Shaping an antibody against ribose-5-phosphate isomerase B

A phenylalanine in a surface loop of ribose-5-phosphate isomerase B marked the centre of the binding site, where both chains of the starting antibody Fv met it. Beside this loop ran a helix that mixed hydrophobic and charged side chains. All structures and binding outcomes described here were predicted by computer, and none was measured.

Target sequence: MIFIGCDHGGYELKMEIYNYVKGEMRLDITDMGCFSKDSVDYPDIAEVVAKSVLEKNGVGILICGTGVGISIAANKINGVRCALCSEEYSARMTRKHNDANILALGGRTTGVELAKSIVNTFLTTGFEGGRHQKRVDKISSLEKNSSL

Starting antibody: VH: QVQLVESGGGVVRPGRSLRLSCAASGFTISYYHMNWVRQAPGKGLEWVAYINGERGEQYYRDSVKGRFTISRDDSKNTLYLQMNSLRTEDTAVYYCARSWGGAESRSGPLNSFQVWGLGTTVTVSS VL: DIVMTQSPLSLSVTPGEPASISCRSSQSVVSEYGLNYLDWYLQKPGHSPQLLIYLDFVRKSGVPDRFSGSGSGTEYTLKISRVEAEDVGVYYCMQHLEDPPTFGQGTKLEIK

The predicted pose of the binder on its target:
């Protein structure tokens, strides 16, 4: 199950990606906002997308102007591994090696066709497991040490 | 640009039938969950039925189950509510409403009603 | 069915003053991961309902930041920091954690 969200800086790209995933890839995707170009607080969107991803054991797509802020916010939610990707290779490797469950994109920094390619790669690449699982487990351990 | 317009309301006697239509523009209805919500005169809002966008599965409130049928025609981008065996308590303004697309959770629909139509009035009286 | 109870059922507010509307559910509307499946809608006189706030605290795009939602478990609150004339109407809370989705009975907001 796929959840997508953005702030106002990512709105136009979010709509292009939503329509691509729903209409062309024919995958089940939920649009969690924002729903216009009017200003919204990206941490609020990141939180509800992240929690939905965890609740349904799904994947997420988060978009803001550069992708940086929304990725930082999402990564504060325990169990999230959000990867900001600006090209296909990173999207493929973060899935194969990092088991990323949320992709972040920059709406002002990423062209529509490149963004579709990144999203396609992210949604269609499997986690390799094995030695990479050990590193993912170490990432999860860092969450247990938070709030000191 | 996103718009929902209902039609087909009217005045009928108990036991008769009506078919409501909801024409959607600015989006593809099969990408979303589509709902009917009603409001009796001077009363609050009551959910009636929805149709799942991905699988087309139908869900109804208990009081209309077996009497009402929700459906859609994707080629016309139109939602329908077939209302049979109408009762006086079905008298209401009927709204169509779009909720987000996505799988139904075990705990209920994961959707808010983000787009509402204008409403169409159904009056059931003898 | 989850019963949603609003209070007050009616309130009259001087423009520029705050307003607060409460919503109580008969059982928790919070998911395992802490999503609050509670929305707020406004129906202005003579109009269709419109979504204001979804999932407890997320403002729909275009909704002024003087509207805020908060709550947990079975208790939720909509606050308007400074009421304006355009805020007149009936406010509804709605849960959508469990089928059927259910609304509160409504709170009518009027201007003095």

Antibody residues carry H: for the heavy chain or L: for the light chain, and target residues have no prefix. Numbering is sequential along each chain and follows no antibody scheme. Each variant was made from, and compared with, the best design up to that point, called the template.

Changing L:Phe57 to Asn together with L:Lys60 to Leu, both in CDR-L2, gave a variant that scored far below the template. The phenylalanine had rested against Asp44, Glu47 and Val48 on the target helix, while the lysine only grazed Phe35. The variant could not be placed reliably on the target. Loss of the ring was a plausible cause, but neither substitution was tested alone.

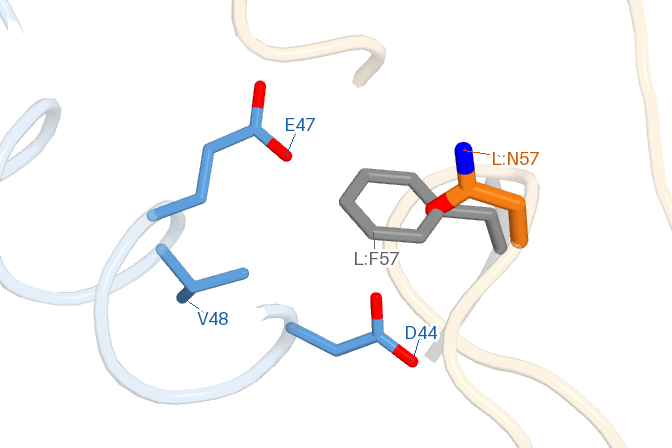
L:Phe57 to Asn near Asp44, Glu47 and Val48, with the old side chain in gray, the new one in orange and target residues in blue. Each close-up shows one of several predicted models, with close polar atoms joined by dashes; the text goes by what most predictions agree on, which may be fewer bonds.

H:Gly102 to Pro, in CDR-H3, scored far below the template. The glycine had made only glancing contact with the target strand at Asp28, Ile29 and Thr30, yet its replacement left no dependable binding arrangement. Glycine allows backbone angles that proline forbids, so the loop probably needed that freedom.

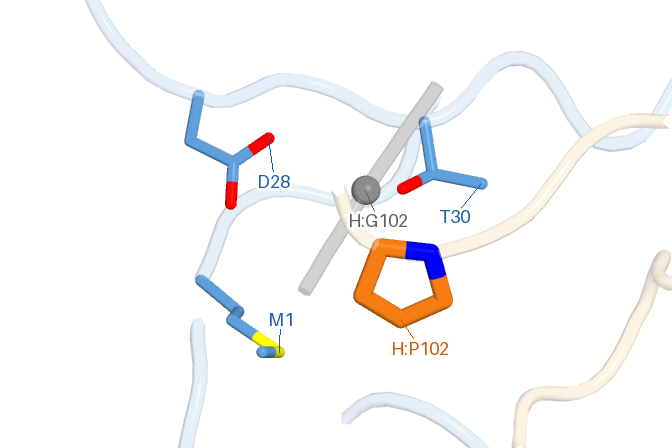
H:Gly102 to Pro, with target residues Met1, Asp28 and Thr30.

With L:Tyr37 to Thr in CDR-L1, the design scored about level with the template, which was retained. The tyrosine had formed a hydrogen bond to Glu55, whereas the shorter threonine found no lasting partner. The antibody also sat differently on the target, so the tie did not show that this bond was dispensable in the original arrangement.

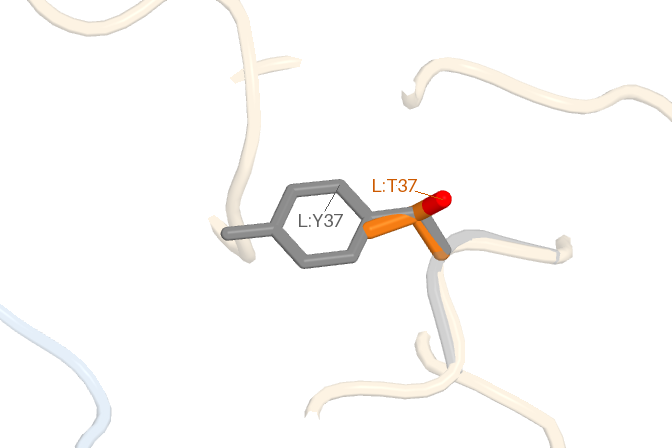
L:Tyr37 to Thr, with the earlier antibody superimposed on the variant and no target residue near enough to draw.

The substitution of H:Tyr31 to Ser in CDR-H1 scored below the template. The tyrosine had made a backbone hydrogen bond to Tyr18 and leaned on Lys22 and Gly23. With serine, the antibody's placement became uncertain. Serine offers the same backbone groups, which suggested that the missing ring was what mattered.

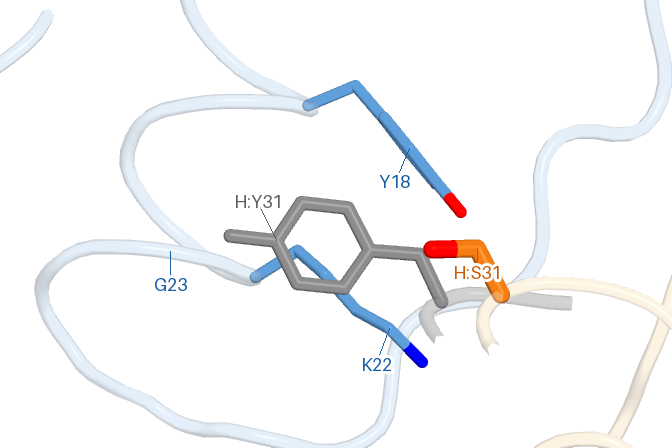
H:Tyr31 to Ser beside Tyr18, Lys22 and Gly23 of the target.

A variant combining L:Leu35 to Arg and L:Tyr37 to Arg in CDR-L1 scored far below the template. The leucine had nestled among Val48, Lys51 and Ser52, and the tyrosine had bonded to Glu55. Although arginine could in principle pair with that glutamate, no convincing complex emerged. Two long cations near Lys51 may have brought crowding and repulsion, but their effects could not be separated.

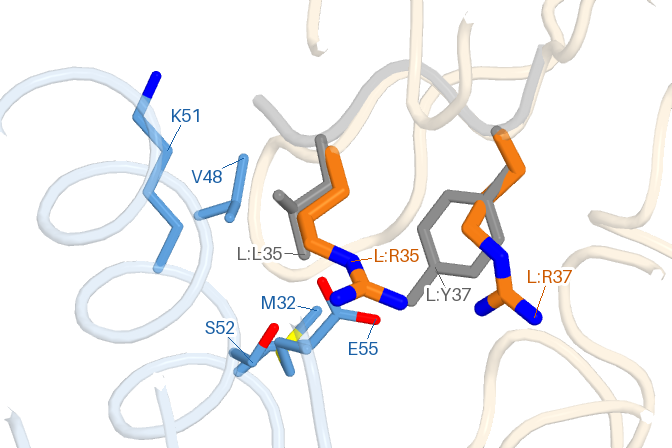
L:Leu35 to Arg and L:Tyr37 to Arg, overlaid on the template complex with Met32, Val48, Lys51, Ser52 and Glu55.

L:Leu55 to Phe, in CDR-L2, scored above the template and was carried forward. Leucine had reached only Val48, while phenylalanine touched both Val48 and Met32. The larger ring apparently bridged a hydrophobic patch shared by the target's helix and loop. Elsewhere, H:Tyr31 gained contact with Asn19, and L:Ser61 stopped packing against Ser36.

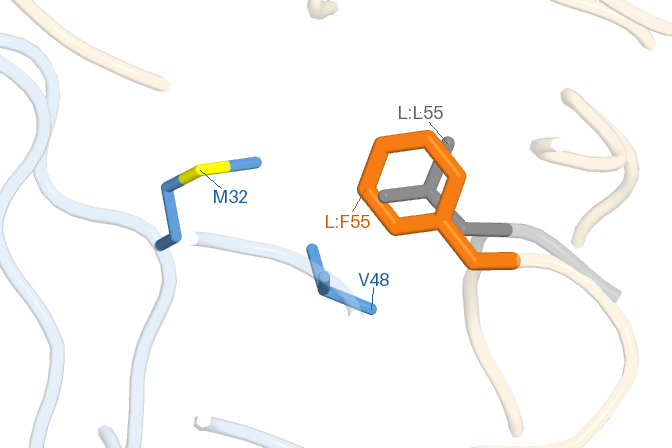
L:Leu55 to Phe next to target residues Met32 and Val48.

On this new template, L:Leu35 to Pro scored far below its parent. The leucine's fit against Val48, Lys51 and Ser52 gave way to a complex with no well-defined geometry. Proline has less reach and constrains the backbone, so it may have both uncovered the helix and distorted CDR-L1.

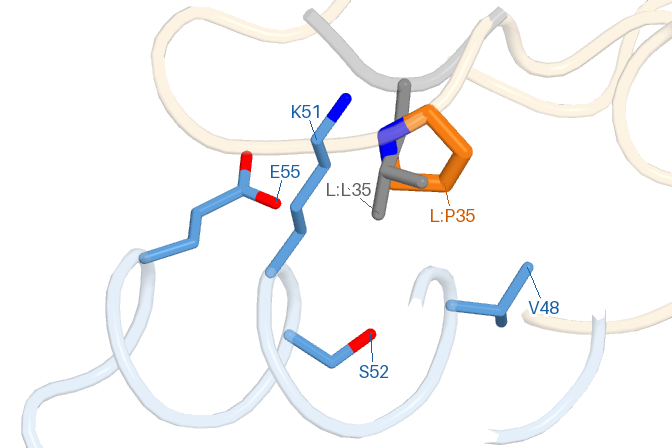
L:Leu35 to Pro, overlaid on the template complex with Val48, Lys51, Ser52 and Glu55.

Changing H:Trp100 to Pro in CDR-H3 produced a variant that scored above the template and replaced it. Tryptophan had lain across Thr30, Asp31, Met32 and Phe35, whereas proline merely brushed Thr30 and Asp31. The local contacts therefore did not explain the gain. L:Ser61 acquired a hydrogen bond to Ser36, so removing the bulky ring, or stiffening the loop, may have let the antibody settle more favorably elsewhere.

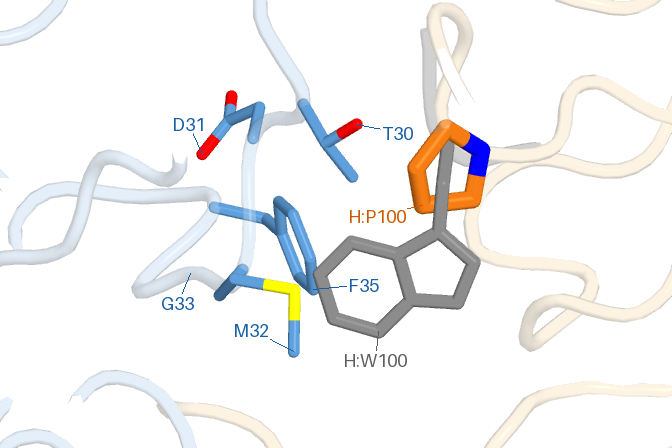
H:Trp100 to Pro, with Thr30, Asp31, Met32, Gly33 and Phe35 of the target.

Returning L:Phe55 to Leu while changing L:Phe57 to Lys scored below the template. The leucine kept Val48 but lost Met32. The lysine formed a salt bridge with Glu47 in place of the ring's broad contact with Asp44, Glu47 and Val48. Phenylalanine had already outscored leucine at L:55, so the reversal probably contributed. The lysine's own effect remained unknown, and both rings stayed.

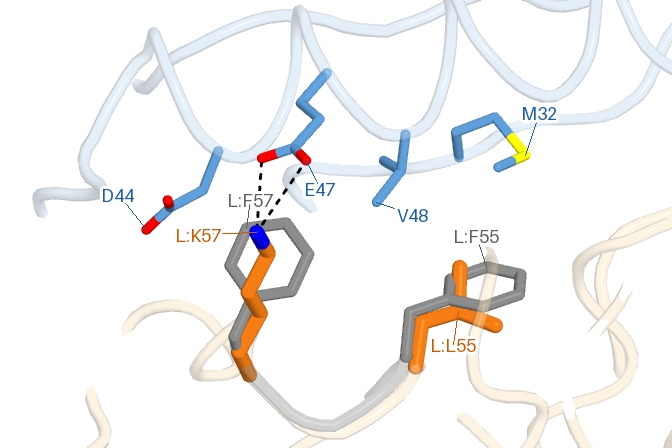
L:Phe55 to Leu and L:Phe57 to Lys, facing Met32, Asp44, Glu47 and Val48.

Together, H:Ala103 to Thr and H:Pro109 to Val in CDR-H3 scored above the template, and both were kept. The alanine had lightly touched Asp28 and Thr30, but threonine held no consistent contact. Valine just reached Lys56, where proline had had no regular partner. Meanwhile, L:Glu32 gained a backbone hydrogen bond to Glu55. An indirect effect through loop shape seemed likely, though neither substitution could be credited alone.

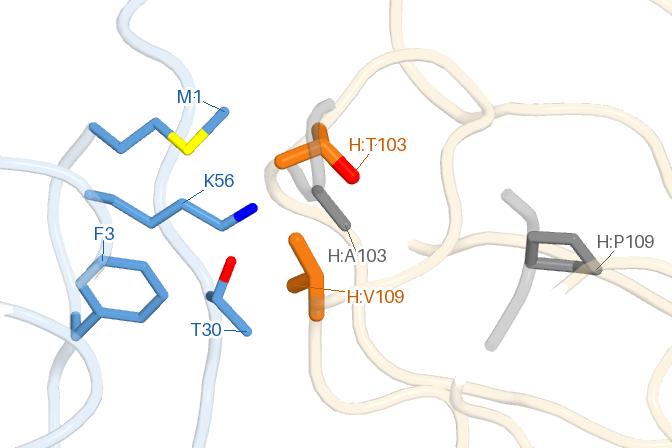
H:Ala103 to Thr and H:Pro109 to Val, with target residues Met1, Phe3, Thr30 and Lys56.

The variant carrying L:Ser61 to Tyr in CDR-L2 scored far below the template. Serine had hydrogen-bonded to both the backbone and side chain of Ser36 and rested against Asp38. Tyrosine only leaned on Ser36, and the bond from L:Glu32 to Glu55 also disappeared. Both side chains bear a hydroxyl, but tyrosine presumably held it too far out for this closely approaching polar loop.

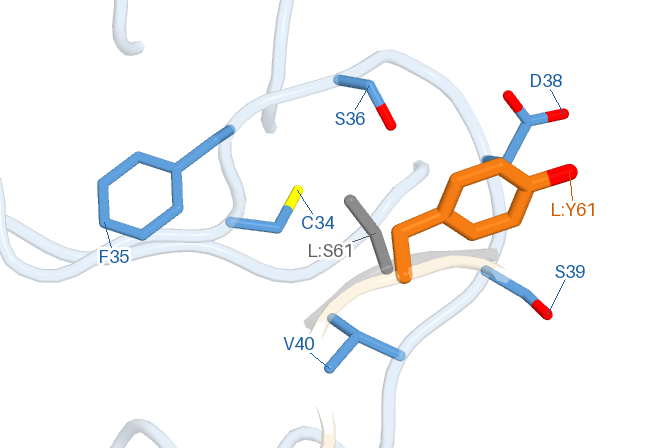
L:Ser61 to Tyr beside the target loop containing Phe35, Ser36 and Asp38.

Pairing L:Tyr33 to Lys in CDR-L1 with L:Lys60 to Phe in CDR-L2 scored far below the template. The tyrosine had covered Leu54 and Glu55, but its replacement lay against Asp31 and Phe35. Position L:60 moved from the edge of Phe35 to the edge of Lys51. These new partners reflected a different placement of the whole antibody. Losing the tyrosine may have released its hold on the helix, although the pair did not isolate that effect.

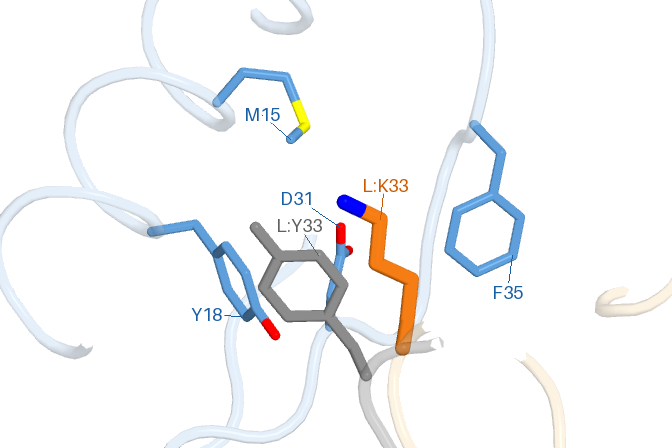
L:Tyr33 to Lys, with the earlier antibody superimposed on the variant and Met15, Tyr18, Asp31 and Phe35 drawn.

H:Leu110 to Phe, in CDR-H3, scored about the same as the template and was not adopted. Leucine had contacted Met32, and the ring extended this to Thr30, Asp31 and Phe35. However, L:Glu32 lost its backbone bond to Glu55, perhaps offsetting the added packing. As with tryptophan at H:100, covering this stretch with an aromatic ring brought no net advantage.

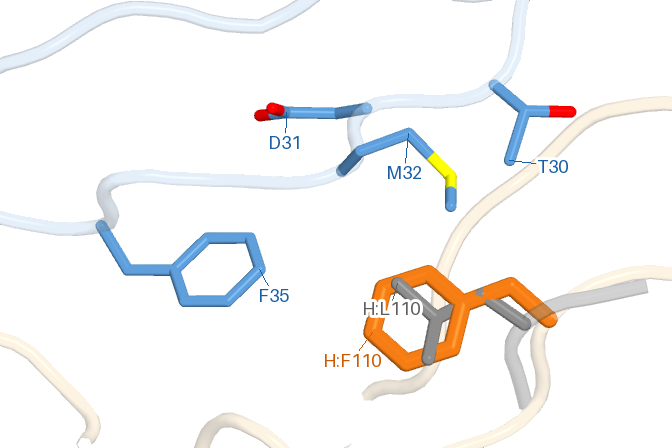
H:Leu110 to Phe, with Thr30, Asp31, Met32 and Phe35 of the target.

After the substitution of L:Leu35 to Phe, the design scored far below the template. Where leucine had fitted against Val48, Lys51 and Ser52, the ring yielded no trustworthy placement. Hydrophobicity alone was evidently insufficient. Taken with the proline variant and the double arginine variant, this suggested that the site favored leucine's particular size and branched shape.

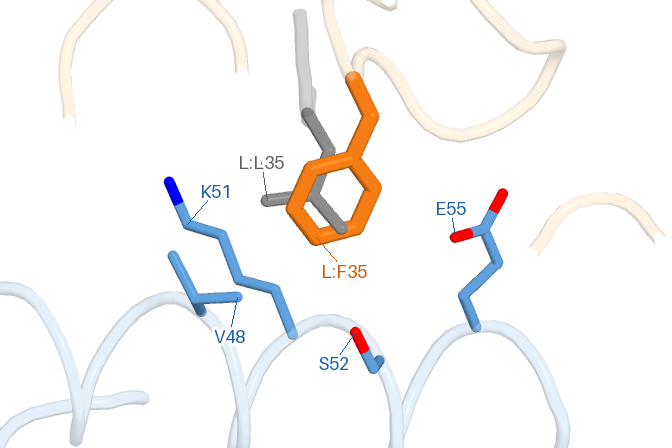
L:Leu35 to Phe near target residues Val48, Lys51, Ser52 and Glu55.

H:Ser107 to Ala, in CDR-H3, scored roughly even with the template, so serine stayed. Serine had only skimmed Lys56, while alanine made a backbone hydrogen bond to it. Such a bond needs no side-chain hydroxyl, and the tie suggested that either small residue could serve here.

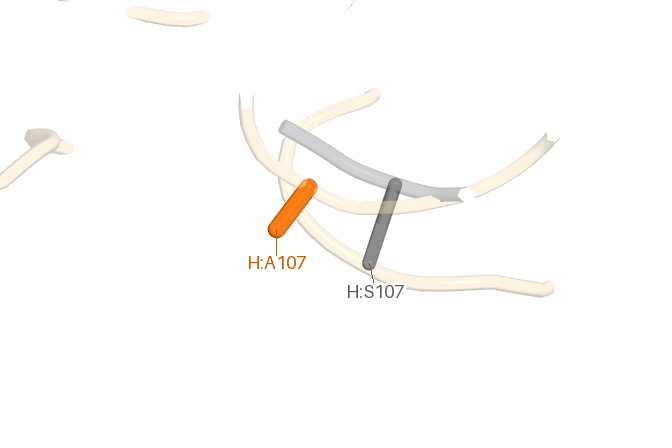
H:Ser107 to Ala, with no target residue near enough to draw.

The best design overall carried L:Leu55 to Phe, H:Trp100 to Pro, H:Ala103 to Thr and H:Pro109 to Val. It scored far above the starting antibody, and its interface was predicted with confidence.

Final antibody: VH: QVQLVESGGGVVRPGRSLRLSCAASGFTISYYHMNWVRQAPGKGLEWVAYINGERGEQYYRDSVKGRFTISRDDSKNTLYLQMNSLRTEDTAVYYCARSPGGTESRSGVLNSFQVWGLGTTVTVSS VL: DIVMTQSPLSLSVTPGEPASISCRSSQSVVSEYGLNYLDWYLQKPGHSPQLLIYFDFVRKSGVPDRFSGSGSGTEYTLKISRVEAEDVGVYYCMQHLEDPPTFGQGTKLEIK

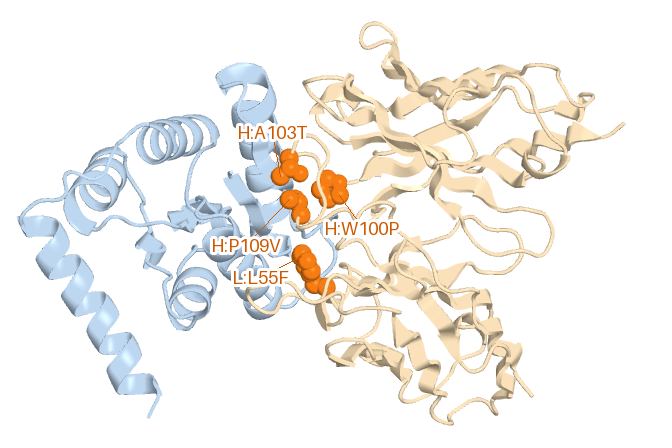
The whole final complex, with the target in pale blue, the antibody in pale orange and the side chains that differ from the start as orange spheres.

Along the target helix, the predictions favored closely fitted light-chain packing: leucine at L:35 against Val48, Lys51 and Ser52, and phenylalanine at L:55 spanning Met32 and Val48. The rings of L:Phe57 and L:Tyr33 flanked these, though they were changed only in pairs. Polar contacts completed this surface, with L:Ser31, L:Tyr37 and the backbone of L:Glu32 bonding to Glu55, L:Arg59 pairing with Asp41, and the small hydroxyl side chain of L:Ser61 meeting Ser36. At the centre, L:Tyr54 and H:Gln114 lay against Phe35.

In the heavy chain, the predictions favored tyrosine at H:31 against the helix bearing Tyr18 and Lys22, proline over tryptophan at H:100, glycine over proline at H:102, and threonine at H:103 together with valine at H:109. They argued against proline or phenylalanine at L:35, paired arginines in CDR-L1, and a bulky ring at L:61. Extra bulk was rewarded on the patch formed by Met32 and Val48, but broader contact with the stretch from Thr30 to Phe35 did not by itself improve predicted binding.